The target was the heavy metal transport/detoxification superfamily protein from fabids.

Target sequence: MRQRIVIEISAHCERCRTKAMKVAAVADGVRSVAFEGKDKTQLVIIGEGVDAANLTRSLRKKLKYAGIVSVGQSVE

Starting binder sequence: SNESERSLSPAEEEEYARLFRDFQRKLKDFMENEKKGNKKKEEEIDKLLEKFQESSPEEQIDIMKEIIKVLD

A model of the two together, with the target as the first chain:
Amino acid sequence: MRQRIVIEISAHCERCRTKAMKVAAVADGVRSVAFEGKDKTQLVIIGEGVDAANLTRSLRKKLKYAGIVSVGQSVE
Amino acid sequence: SNESERSLSPAEEEEYARLFRDFQRKLKDFMENEKKGNKKKEEEIDKLLEKFQESSPEEQIDIMKEIIKVLD
């Protein structure tokens, strides 16, 4: 079952975005990671079996703010 | 299908999936061993990841290959 997870993050520096990328890229079930928005503050995860709550908690250890915007299934 | 499929051929999509899996595995191993520190390699990976997040899926294929090579 393919998931689409969107997490809003406080990534106002290159180092912060790189840390977020590393956390997301190594999470179990993640198949792609993208940053969206002009300021690249929305982390978009496509995957299967991803624990969105745990991923968000891991992000908050590295970032000032991380919060789930949506958790859904990819249609089709 | 996702819109990203529009910019990749079916063969490229398969390659992307393979590379992402390899990249993920190697990056996880590196981060688990990072406490001993290879700061120069880490900085090199960080620059490639910054480039990755600004790149199209097609360009990301080449960047993942480069990251995997660095992490050998």

All structures and effects on binding described here were computed, and none was measured.

The first step made the binder edit M31G, and predicted binding was weaker. M31, in the binder's first helix, had rested against the target's K22, whereas glycine made no lasting contact. Removing that side chain probably cost some nonpolar burial, and glycine also tends to loosen helices. The starting design remained the running best.

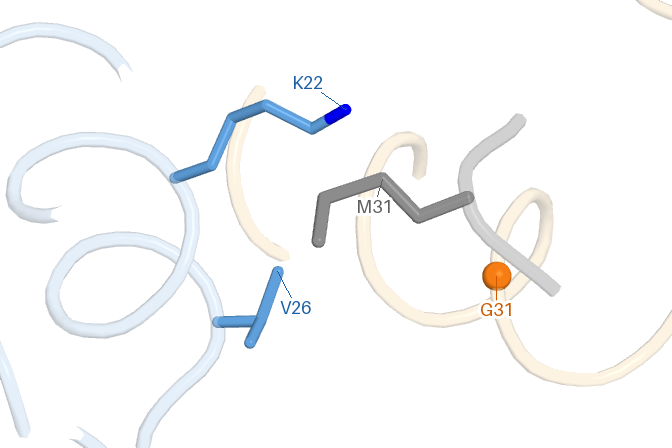
M31G beside the target's K22 and V26, with the old side chain in gray, the new one in orange and target residues in blue. Each close-up shows one of several predicted models, with close polar atoms joined by dashes; some don't hold up in repeat predictions, and the text doesn't count them.

D46A, in the binder's second helix, was expected to hurt. The aspartate had lain against the target's T18 and formed a salt bridge with its K22, while alanine only grazed T18. The binder's E42 also lost its salt bridge to K22, and its E50 lost contact with the target's E14. This suggested that D46 both matched the lysine's charge and held its neighbors in place. The edit was dropped.

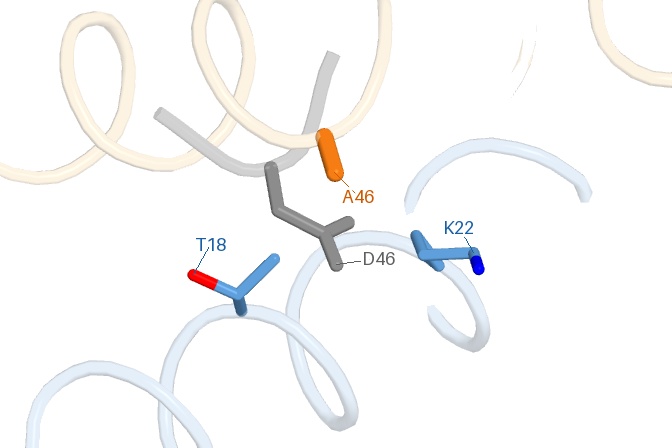
D46A with the target's T18 and K22.

With Q24E in the first helix, computed binding went down sharply. Q24 had touched the target's A25 and hydrogen-bonded to the backbone of A25 and A27. The variant could not be placed reliably on the target, so its contacts were unknown. Glutamate is nearly the same shape as glutamine, but it is charged and cannot donate hydrogen bonds, which would make it a poor partner for backbone carbonyls. Q24 was retained.

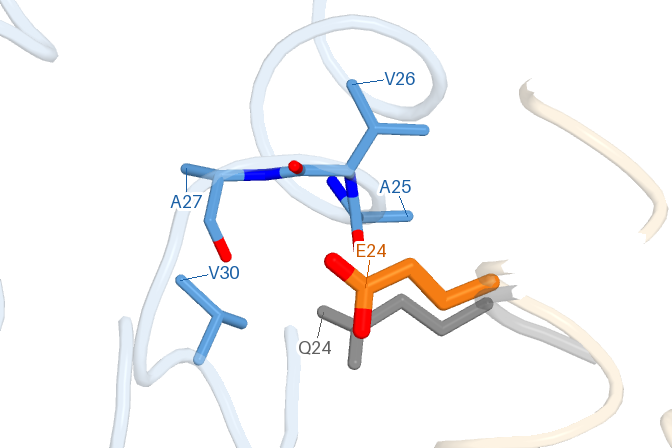
Q24E with the target's A25, V26, A27 and V30.

The next step, F20W in the first helix, gave a predicted gain. Phenylalanine had covered the target's V30, R31 and S32. Tryptophan kept those contacts, extended to M21, A25 and V33, and hydrogen-bonded to the backbone of V30. The larger ring seemed to fill the space between the target's helix and strand, with its NH supplying a donor that phenylalanine lacks. This design became the running best.

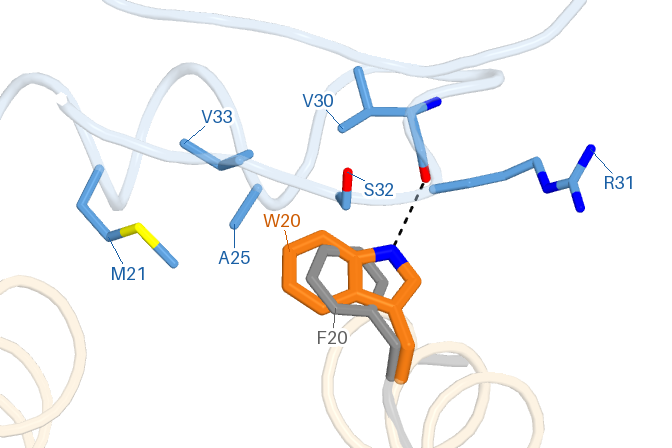
F20W with the target's M21, A25, V30, R31, S32 and V33.

Adding F23I produced a design expected to be a much weaker binder. F23, also in the first helix, had sat against the target's A25, and the shorter, branched isoleucine did not stay in touch with the target. The binder's W20 lost its hydrogen bond to the V30 backbone, and its Q24 lost the one to A27. The ring therefore may have supported the alignment of these polar neighbors. The running best kept F23.

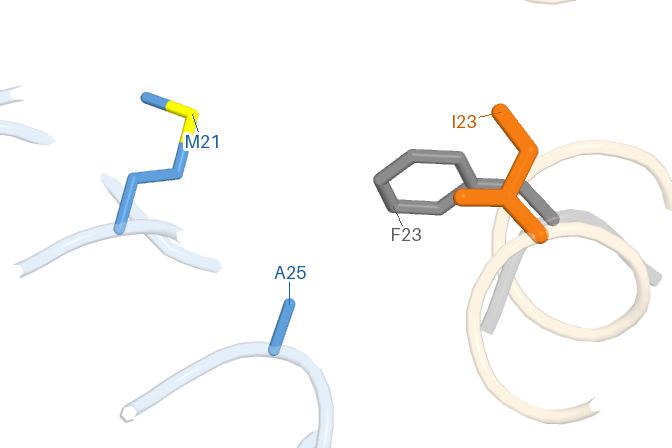
F23I with the target's M21 and A25.

E50Q and Q53M were made together in the second helix, and predicted binding was stronger. E50 had placed a negative charge near the target's E14; glutamine kept that contact without the like charge and hydrogen-bonded to the target's T18. Q53 had touched the target's R17 and F35, and the more hydrophobic methionine also reached T18 and M21, although the binder's L49 lost contact with M21. Relief of repulsion and better nonpolar burial were both plausible, but neither edit was tested alone. Both joined F20W in the running best.

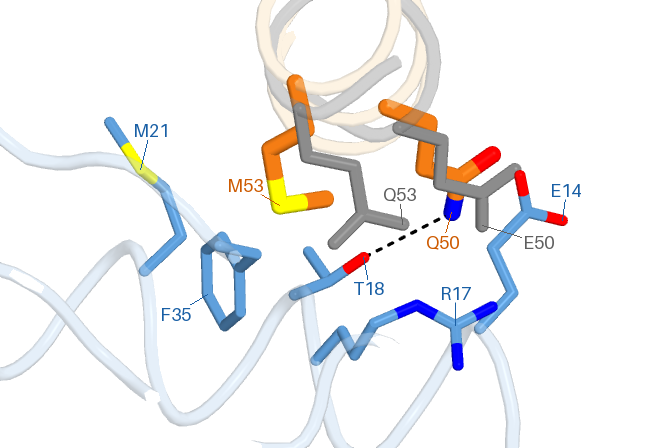
E50Q and Q53M with the target's E14, R17, T18, M21 and F35.

A predicted loss followed from L27V in the first helix. Valine touched the target's V26 just as leucine had, and the binder's L49 regained contact with the target's M21, so the contacts did not explain the result. Valine's shorter reach or lower helix propensity might have been responsible. Leucine stayed.

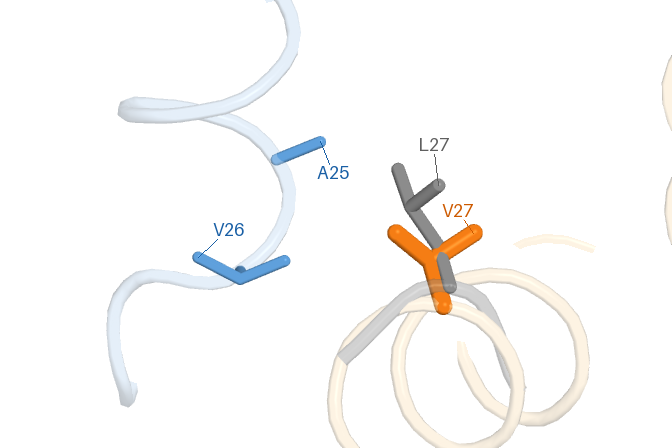
L27V with the target's A25 and V26.

The step combining Q24Y and Q50R was expected to hurt greatly. Q24 had hydrogen-bonded to the target's backbone at A25 and A27, while Q50 had touched its E14 and bonded to its T18. No dependable binding arrangement emerged for the variant. Tyrosine probably could not reproduce the amide's bonds, in line with the earlier Q24E result, but the longer, charged arginine could also have contributed. Neither edit was kept.

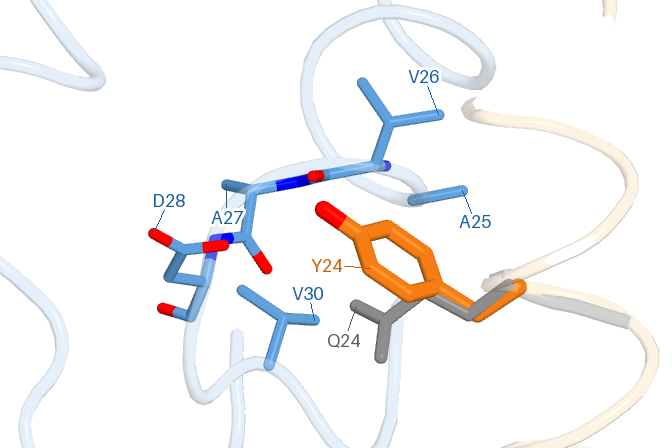
Q24Y, laid onto the earlier design's pose, with the target's A25, V26, A27, D28 and V30.

Pairing M31L with K41R left predicted binding about the same. Leucine took over methionine's contact with the target's K22. Position 41, in the second helix, had no persistent contact with the target as either lysine or arginine. Both swaps preserved the general chemistry, and the running best did not change.

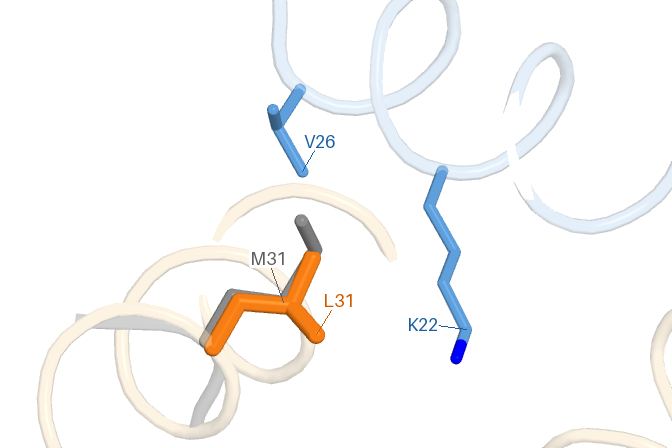
M31L with the target's K22 and V26.

M31L on its own was expected to neither help nor hurt. Leucine again leaned on the target's K22, though the binder's W20 no longer touched the target's M21. Set beside the glycine variant, this suggested that position 31 benefited from a nonpolar side chain but did not need methionine specifically. The edit was not adopted.

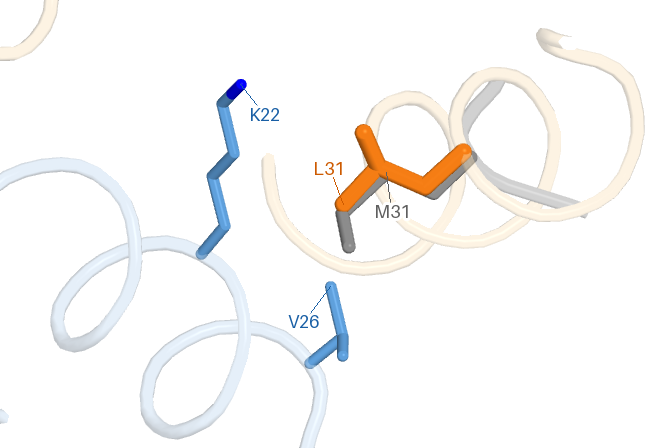
M31L alone, beside the target's K22 and V26.

When E5P accompanied M31L, computed binding held roughly level. Position 5 lay in a binder loop, and neither glutamate nor proline engaged the target. As with M31L alone, leucine kept the contact with the target's K22 while the binder's W20 lost that with the target's M21. The proline appeared to be tolerated, but neither edit was carried forward.

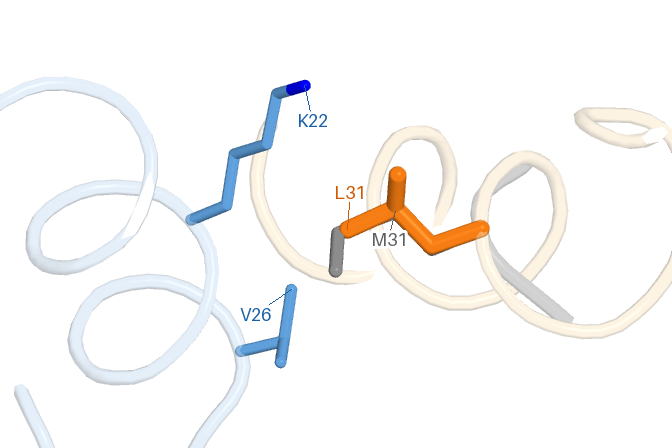
M31L shown against the target's K22 and V26.

K28F, in the first helix, brought no clear predicted gain or loss. In the running best, the binder's K28 touched the target's V26 and formed a salt bridge with its D28. Phenylalanine kept only the V26 contact. Either the salt bridge was worth little, as is common for exposed ones, or the ring made up for it. The lysine was retained.

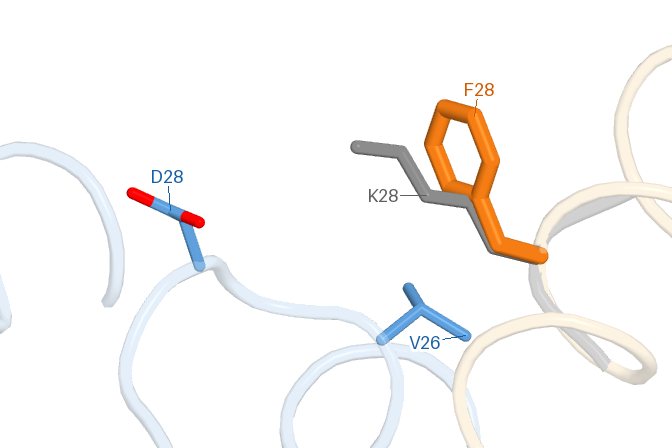
K28F with the target's V26 and D28.

Predicted binding was far weaker with L49Y. The leucine, in the second helix, had rested on the target's K22, and the tyrosine variant had no trustworthy placement on the target. A rigid ring with a polar tip may have been too large for this spot against the target's helix, although there were no new contacts to confirm that. The running best kept L49.

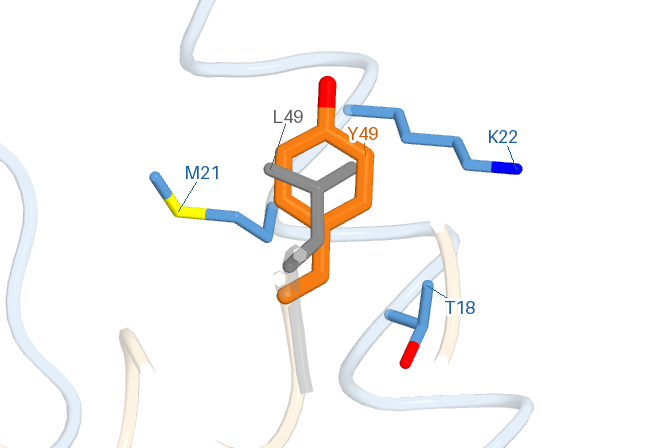
L49Y with the target's T18, M21 and K22.

The step to E58L left computed binding essentially unchanged. This position, in the binder's third helix, made no sustained contact with the target before or after, so the added hydrophobic surface apparently had nothing on the target to cover. The edit was set aside.

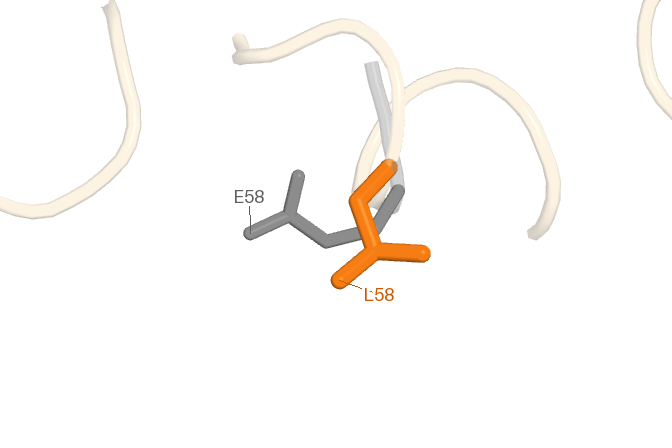
E58L, with no target residue close enough to be drawn.

A design with R21A and M31L was expected to bind about as well as the running best. The binder's R21, in the first helix, had been near the target's R31, another positive charge. Alanine removed that pairing and made no contact of its own, while leucine kept the contact with the target's K22. Since M31L alone had been neutral, the repulsion was probably minor. Neither edit was kept.

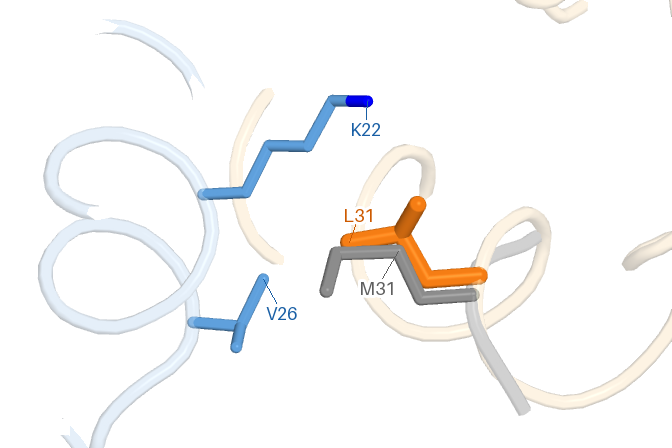
M31L next to the target's K22 and V26.

L27F together with E42Q made little difference to predicted binding. Leucine had touched only the target's V26, and phenylalanine spread to its K22 and A25 as well. However, glutamine at binder position 42 gave up the salt bridge with K22, and the binder's M31 lost contact with that lysine too. Gains and losses may have cancelled, but the edits were not tested separately. The running best stood.

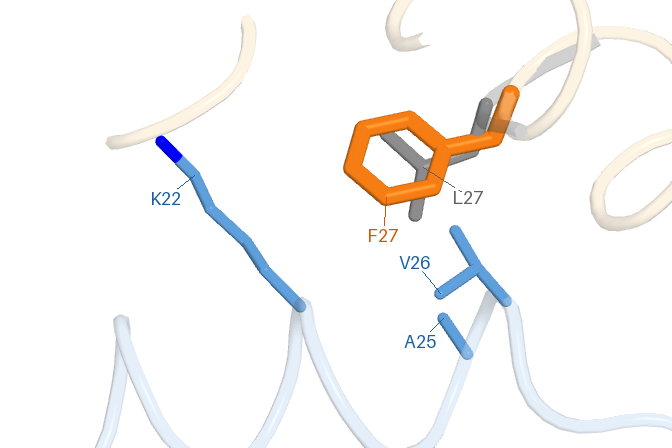
L27F with the target's K22, A25 and V26.

The best design overall carried F20W, E50Q and Q53M. Its interface was modelled with confidence, and it was expected to be a much stronger binder than the starting design.

Final binder sequence: SNESERSLSPAEEEEYARLWRDFQRKLKDFMENEKKGNKKKEEEIDKLLQKFMESSPEEQIDIMKEIIKVLD

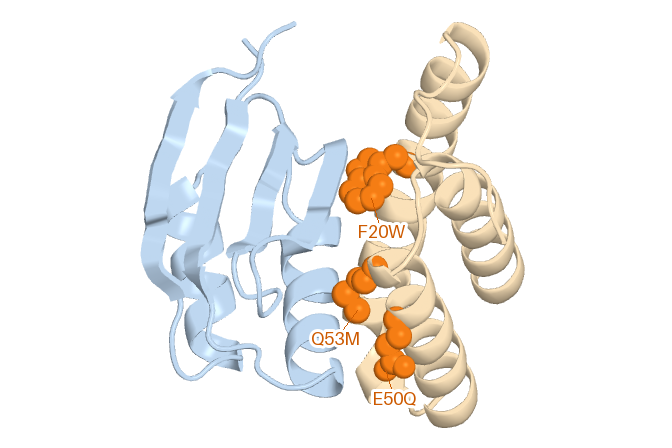
The whole final complex, with the target in pale blue, the binder in pale orange and the side chains that differ from the start as orange spheres.

For this target, the predictions favored a binder that covered the helix face from E14 to V26 and the adjoining loop and strand. On the binder's first helix, they favored tryptophan at 20, bridging the target's M21 and V33 and bonding to its V30 backbone, phenylalanine at 23 over the target's A25, and glutamine at 24 for backbone hydrogen bonds. Leucine suited binder position 27, and either methionine or leucine suited 31.

On the binder's second helix, the predictions favored aspartate at 46, which shared the target's K22 with E42, and leucine at 49. They also favored, as a pair, neutral glutamine at 50 near the target's E14 and T18 and methionine at 53 reaching its M21 and F35.

The changes to avoid, by these predictions, were smaller side chains at binder positions 23, 27, 31 and 46, a negative charge at 24, tyrosine at 49, and tyrosine at 24 combined with arginine at 50. The edits tried at binder positions 5, 21, 28, 41 and 58 offered no predicted benefit.